# Fitting a helical minibinder to an IRG-type G domain

A phenylalanine on one of the target's helices sits amid a site of small hydrophobic residues and charged side chains. The target is an IRG-type G domain-containing protein from Ostariophysi, possibly one domain of it, and the binder is a 94-residue minibinder. All structures and outcomes here come from computation, and none has been measured.

Target sequence: MENQDPAVVDAIKGSGESTLEKATAKAKIKFDQFVNVSLNIAVTGKTGSGKSSFVNALRGLKDEDVGAAPTGVTETTMVATMYEHPVMPNVKIWDLPGIGSPNFKAKKYLKDVNFNTYDFFIILNSERFMENDIMLAKEIRKRKKSFYFVRSKIDQDMFSEKKKKGFDEQKVLSIIREDCQKNLKKLGDPKVFLISSFDLEKYDFESLQNILEDELPEHKKYALLQAWPVLTGKLLHTPPLKKI

Starting binder: SEERERRQRDREYFQYIMQLLRLIQGIGTEDLSPEEVDERQKEIASILEKLATSDRFKRLFAEFKRLVAGPRSTERDREQQQVLLLAFLDKIQQ

Predicted starting complex, target first:
Amino acid sequence: MENQDPAVVDAIKGSGESTLEKATAKAKIKFDQFVNVSLNIAVTGKTGSGKSSFVNALRGLKDEDVGAAPTGVTETTMVATMYEHPVMPNVKIWDLPGIGSPNFKAKKYLKDVNFNTYDFFIILNSERFMENDIMLAKEIRKRKKSFYFVRSKIDQDMFSEKKKKGFDEQKVLSIIREDCQKNLKKLGDPKVFLISSFDLEKYDFESLQNILEDELPEHKKYALLQAWPVLTGKLLHTPPLKKI
Amino acid sequence: SEERERRQRDREYFQYIMQLLRLIQGIGTEDLSPEEVDERQKEIASILEKLATSDRFKRLFAEFKRLVAGPRSTERDREQQQVLLLAFLDKIQQ
Repeated sequence: MENQDPAVVDAIKGSGESTLEKATAKAKIKFDQFVNVSLNIAVTGKTGSGKSSFVNALRGLKDEDVGAAPTGVTETTMVATMYEHPVMPNVKIWDLPGIGSPNFKAKKYLKDVNFNTYDFFIILNSERFMENDIMLAKEIRKRKKSFYFVRSKIDQDMFSEKKKKGFDEQKVLSIIREDCQKNLKKLGDPKVFLISSFDLEKYDFESLQNILEDELPEHKKYALLQAWPVLTGKLLHTPPLKKI
Repeated sequence: SEERERRQRDREYFQYIMQLLRLIQGIGTEDLSPEEVDERQKEIASILEKLATSDRFKRLFAEFKRLVAGPRSTERDREQQQVLLLAFLDKIQQ
């Protein structure tokens, strides 16, 4: 006859099981789900919008790090390319071909990149969202998957605007948000996230994180949660938990 | 802002609990040297220190700490620890 701790007895009952062996089997299945379930993030957008730098930022990598997606003035992604998150290989970030072609067709594009692979899409633009962005978003929505607009390279806008008299960061952000809203009005009122790939702690990255946690299925959400603390660095380098 | 702080704390708890699960499962399933087991036990202790400040999980954490065995922990000890960590995860989701 085995003598068990009271907390273990309570945890077994809380699991809905009557024995340690059955509760352990349940726990192992749940842990396997958290560890092995893939999360596939599609990153697309206009050529030159900083897709590869954004992919690297989501992976917690600098563009110069070993294993980073290639970046540069002449880099062009022609084929969907998968990059594993270094800490959570089950989190896969796909750098998709650009959508700036004058002959762009959303249906053919999604077929060519294997649409069913992805759990959701991030659509980047570093300037103005245009008709190709809208056509892609409409087709993704029609096929019942989620997309999130990211206005990238906000650090460049801030650098340029800081040189002007009367600089006000919040005013600059409001102007950019209004421009994004106007350009995407055909889609209703989609949320747009203003982000710098070189500083995910600023601007709207936390808001993007929050909405993904709210909208992803539970098992996919937990894959994301394990990857993103590495991307921001806060959990691995943060002091002990403060207030609870 | 209270919701933001609570959401951030729940993320931190989840991440720490998942780290504990990986470390415990690794000790039971990987071919580790005694030095590697000792390093994993030090990581477990460090995470437990971070969780010790939680009023939400204080009771479950105290019981988990009593079950933490050194390099000679049994498979049954690890099973009990895994069941406790599942209870932690369930409480975070509530």

That phenylalanine is target F31. Binder helix 1 runs from the target's acidic E206, E213 and D214 past Y222 to F31 and F34, while helix 4 lies along the target's N-terminal helices. Each candidate is made from the current lead, initially the starting binder.

## Around target F31 and F34

Model output for R9Y with M18F shows impaired binding. Binder position 9 has no lasting contact in either form. F18 keeps methionine's packing against target F34 and Q226 and adds Y222, but binder F14 loses Q226. The neighbouring rings may compete for room, though neither mutation is isolated here.

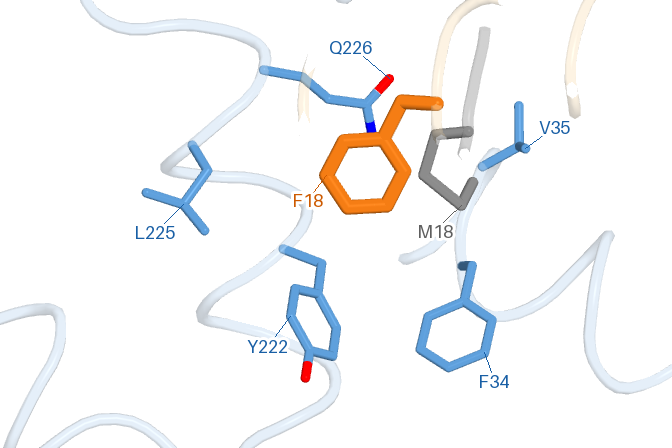
M18F, with the old side chain gray, the new one orange, and target F34, Y222, Q226 and their neighbours blue. In every panel, a dashed line is a polar contact in that particular model; the text goes by what most predictions agree on, which may be fewer bonds.

With Q82L, predicted binding improves over the current lead. The helix 4 glutamine only grazes target T24, A27 and K28, whereas leucine settles against A27, K28 and F31. A nonpolar side chain probably suits this surface of methyl group, lysine stalk and aromatic ring. Q82L is carried forward.

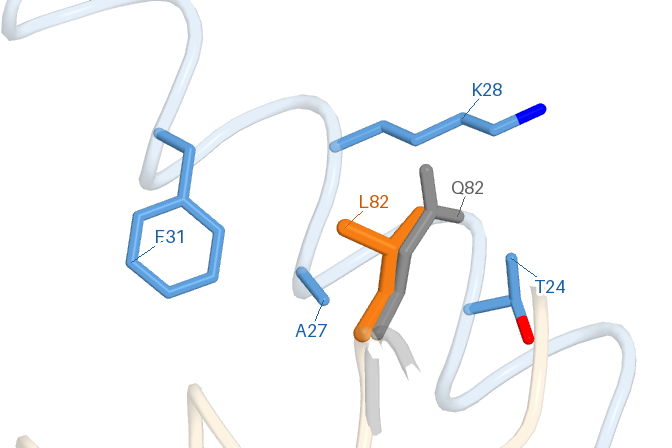
Q82L beside target T24, A27, K28 and F31.

Computationally, the candidate carrying I17V, Q25M and E79L binds less well than the current lead. The shorter V17 loses target F31. M25 reaches K28 and F31 but gives up a hydrogen bond to the target's K242 backbone, while L79 meets L20 and T24 as glutamate does. Either loss could contribute.

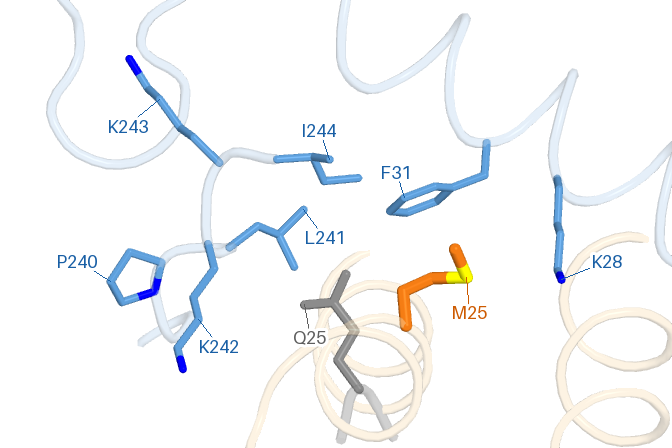
Q25M with target K28, F31 and P240 through I244.

On this prediction, A87Y would leave binding about the same. Tyrosine extends helix 4's contact from target A11 to D10 and G14, but some helix 1 packing disappears, perhaps offsetting the gain. The lead keeps alanine.

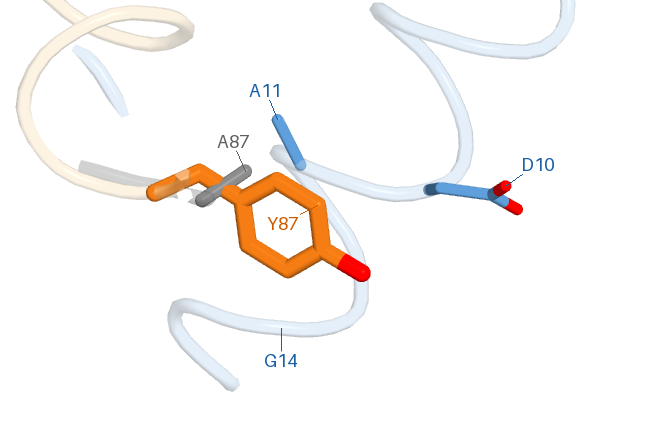
A87Y beside target D10, A11 and G14.

For L21V with I24A, the model reports improved binding. V21 retains target F31 and I244 while releasing L241, and position 24 has no stable contact before or after. Binder L86 gains F31, so trimming helix 1 may let helix 4 sit better. Both mutations enter the lead, their separate effects unknown.

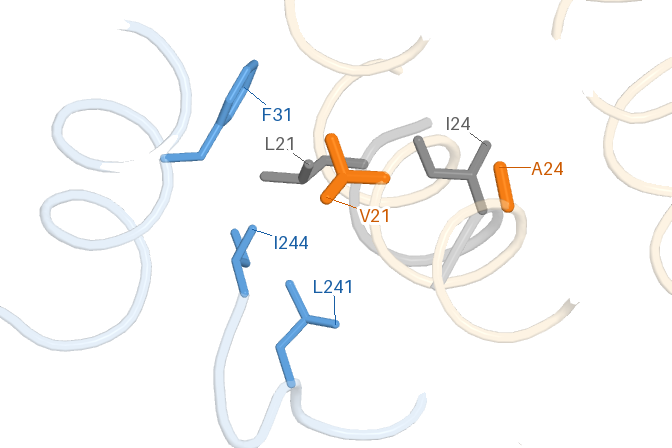
L21V and I24A with target F31, L241 and I244.

With M18F alone, predicted binding deteriorates. The ring gains target M88 and Y222 but loses F31. Binder F14 again loses Q226, and binder Q93 no longer hydrogen-bonds to Y222. In these surroundings, the extra bulk seems to unsettle its neighbours.

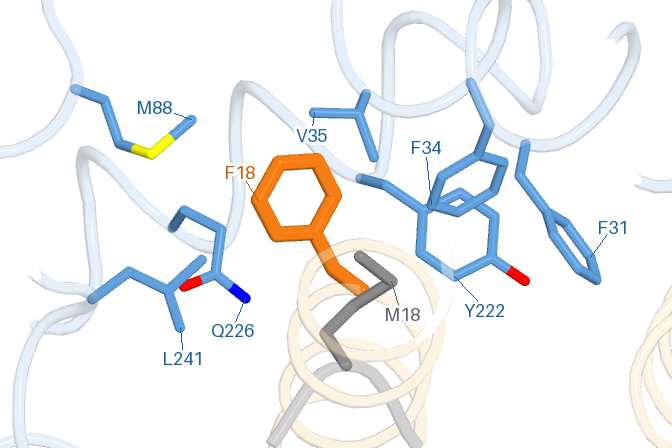
M18F among target F31, F34, M88, Y222 and Q226.

## Helix 4 and the surrounding scaffold

Computationally, the candidate with Q80I, L89H and Q93R binds far less well than the current lead. I80 loses target V8 and L20, H89 exchanges packing on F34 for a glancing touch of K30, and R93 loses the hydrogen bond to Y222. The binder shifts on the target, plausibly because helix 4 loses support along its length.

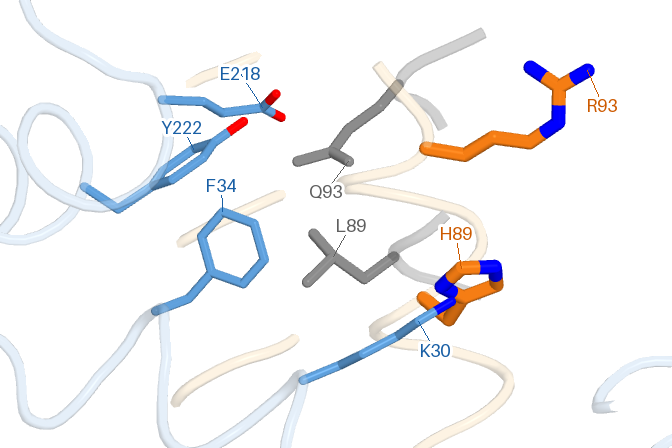
L89H and Q93R with target K30, F34, E218 and Y222.

On this prediction, Y16M with L86M would make binding weaker. Position 16 has no persistent partner either way, and M86 meets the same target A27, K30 and F31 as leucine. The cost may be indirect, since binder I17 and L85 both lose F31.

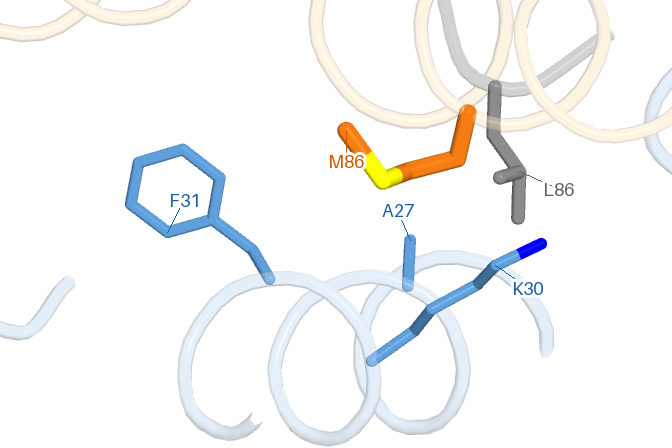
L86M beside target A27, K30 and F31.

Model output for E39R indicates impaired binding. This charge reversal lies on helix 2, where neither side chain engages the target steadily. The contacts do not explain the result.

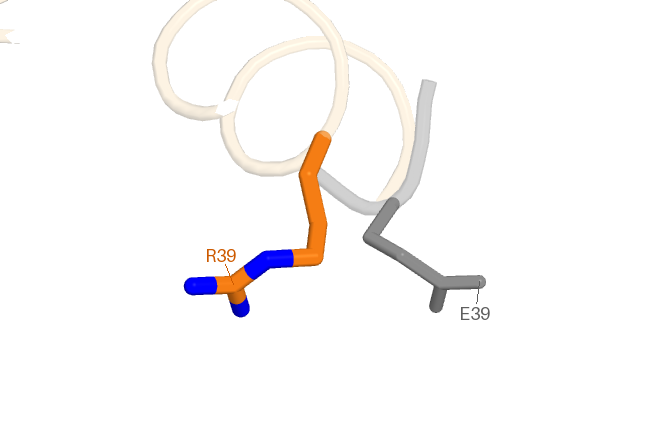
E39R, with the old binder laid onto the new pose and no target residue near enough to draw.

## From target E218 and Y222 to F34

With F14R, M18F and R56E, predicted binding improves over the current lead. R14 gives up target F34 and Q226, keeps Y222 and L225, and forms a salt bridge with E218, despite the nearby positive K221. F18 leaves F31 and now spans target F34, V35, M88, Y222 and Q226. Position 56 makes no steady contact in either form.

The binder shifts, bringing its I17 onto Y222. Since M18F fares poorly beside F14, removing that ring may make room for the new one, although no candidate isolates F14R. All three mutations are carried forward.

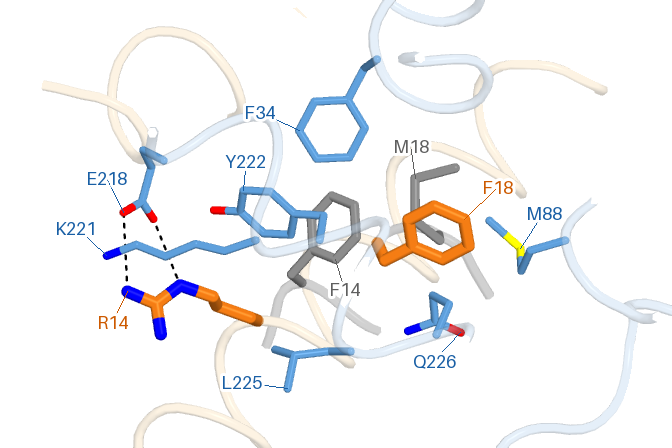
M18F and F14R with target F34, M88, E218, K221, Y222, L225 and Q226.

Computationally, the candidate carrying R14F, A24I and E63F binds much less well than the current lead. F14 forfeits the salt bridge to target E218, and I24 loses the F31 contact that alanine has in the shifted pose. F63 removes a like-charge pairing with target D5, yet does not rescue the set. The result fits a conflict between binder F14 and F18 without proving it.

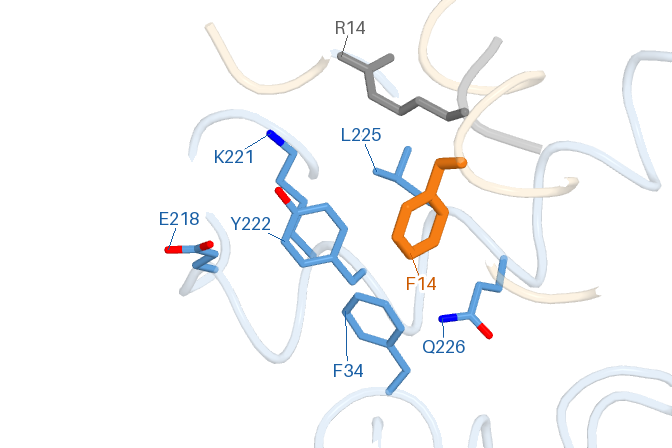
R14F among target E218, K221, Y222, L225 and Q226.

On this prediction, V21P with T29D would weaken binding. P21 keeps target F31 and F34 and adds V35, while D29, in a binder loop, just brushes K28. Proline lacks the backbone NH that helices use for hydrogen bonding, and a distortion might explain why binder F18 loses V35 and L89 loses F34.

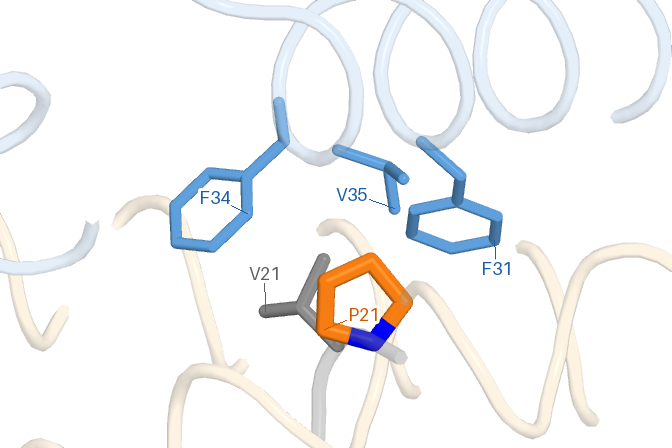
V21P beside target F31, F34 and V35.

For R4G, I17R and E63Y, the model reports severely impaired binding. G4 loses the salt bridge to target E206 and may loosen helix 1. Y63 only skims D5, where glutamate lies against both D5 and A7. R17 adds a salt bridge to target E218 and a hydrogen bond to Y222, apparently without compensating.

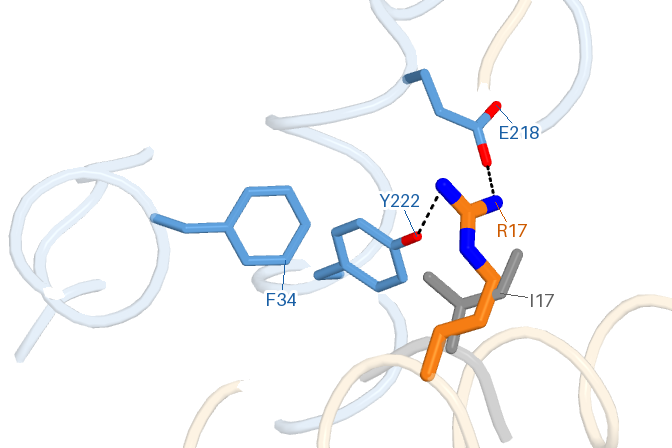
I17R with target F34, E218 and Y222.

With L89H, predicted binding deteriorates. Histidine retains target F31 and F34 and hydrogen-bonds to E218 and Y222, but binder V21 loses F34 and Q25 loses its bond to target D32. As in the earlier candidate containing H89, a polar ring may substitute poorly for leucine.

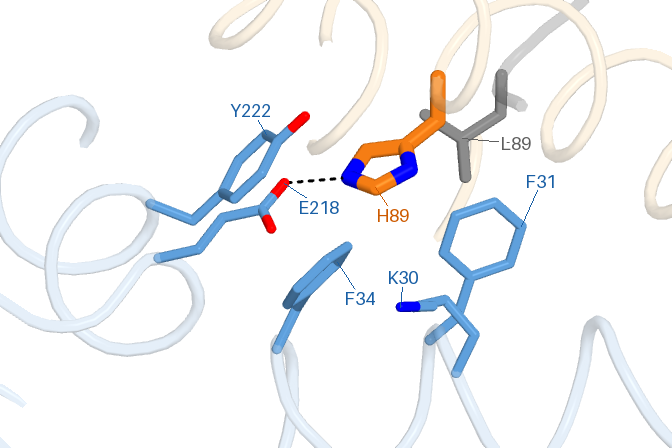
L89H among target K30, F31, F34, E218 and Y222.

## The flanks of the aromatic patch

Computationally, the candidate with E39A and L86Y binds comparably to the current lead. Position 39 remains without a partner. Y86 keeps target A27, K30 and F31 and also reaches S15 and K26, with no evident benefit. Neither mutation is kept.

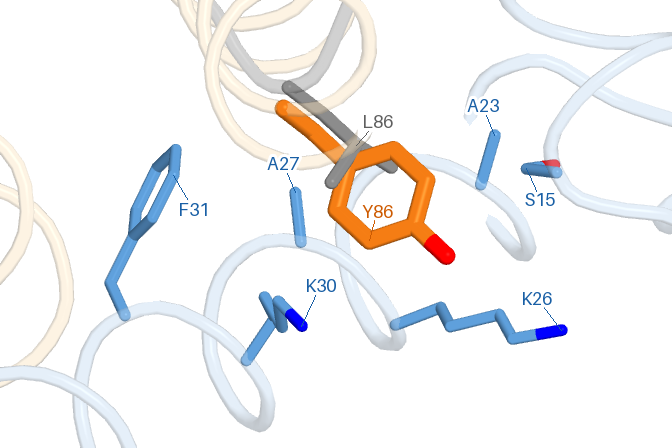
L86Y beside target S15, K26, A27, K30 and F31.

On this prediction, Q15V with Q25W would make binding far weaker. V15 replaces faint contacts with packing against target L225 and L235. W25 gains K28 and F31 but sacrifices the hydrogen bond to D32, and binder R7 loses its bond to the N210 backbone. The added hydrophobic contact seems a poor trade for these polar links.

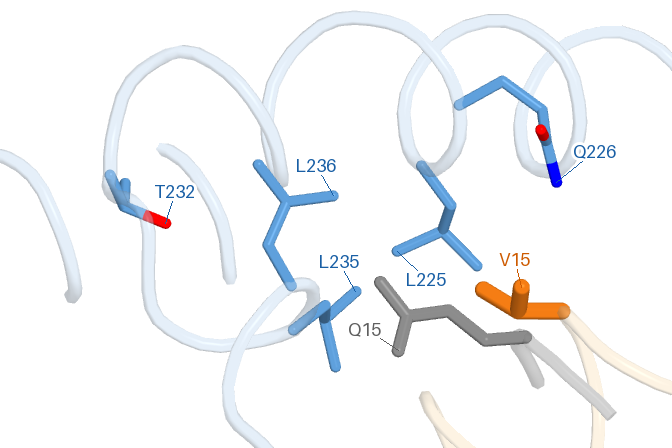
Q15V with target L225, Q226, T232, L235 and L236.

## What the site asks of a binder

The best design carries F14R, M18F, L21V, I24A, R56E and Q82L. It is predicted to bind far better than the start, with a confidently modelled interface.

Final binder: SEERERRQRDREYRQYIFQLVRLAQGIGTEDLSPEEVDERQKEIASILEKLATSDEFKRLFAEFKRLVAGPRSTERDREQQLVLLLAFLDKIQQ

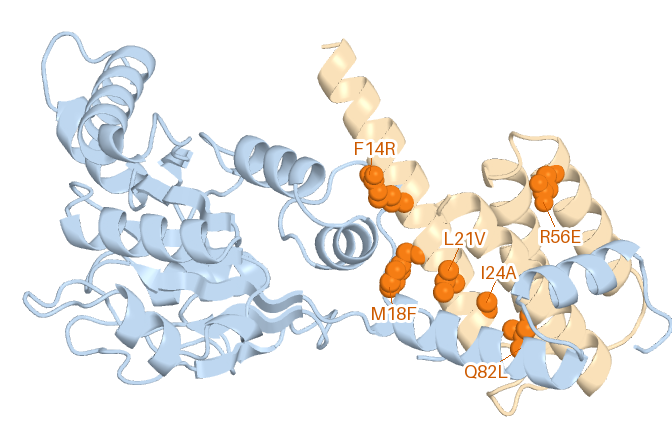
The final complex, with the target pale blue, the binder pale orange and side chains that differ from the start as orange spheres.

On helix 1, the predictions favor arginines at 4, 7, 11 and 14 facing target E206, E213, D214 and E218. They favor F18 between target F34 and Y222, but only in designs with R14. Small V21 and A24 sit against target F31, with polar Q25 bonding to D32.

On helix 4, they favor leucines at 82, 86 and 89 around target F31, with Q80, V83 and L84 lining the N-terminal helices. Tyrosine appears tolerated at 86 or 87 without gain.

The predictions disfavor phenylalanine at both 14 and 18, histidine at 89 and arginine at 39. Less certainly, since these mutations come in groups, they also disfavor proline at 21 and the loss of polar contacts from binder R4 or Q25.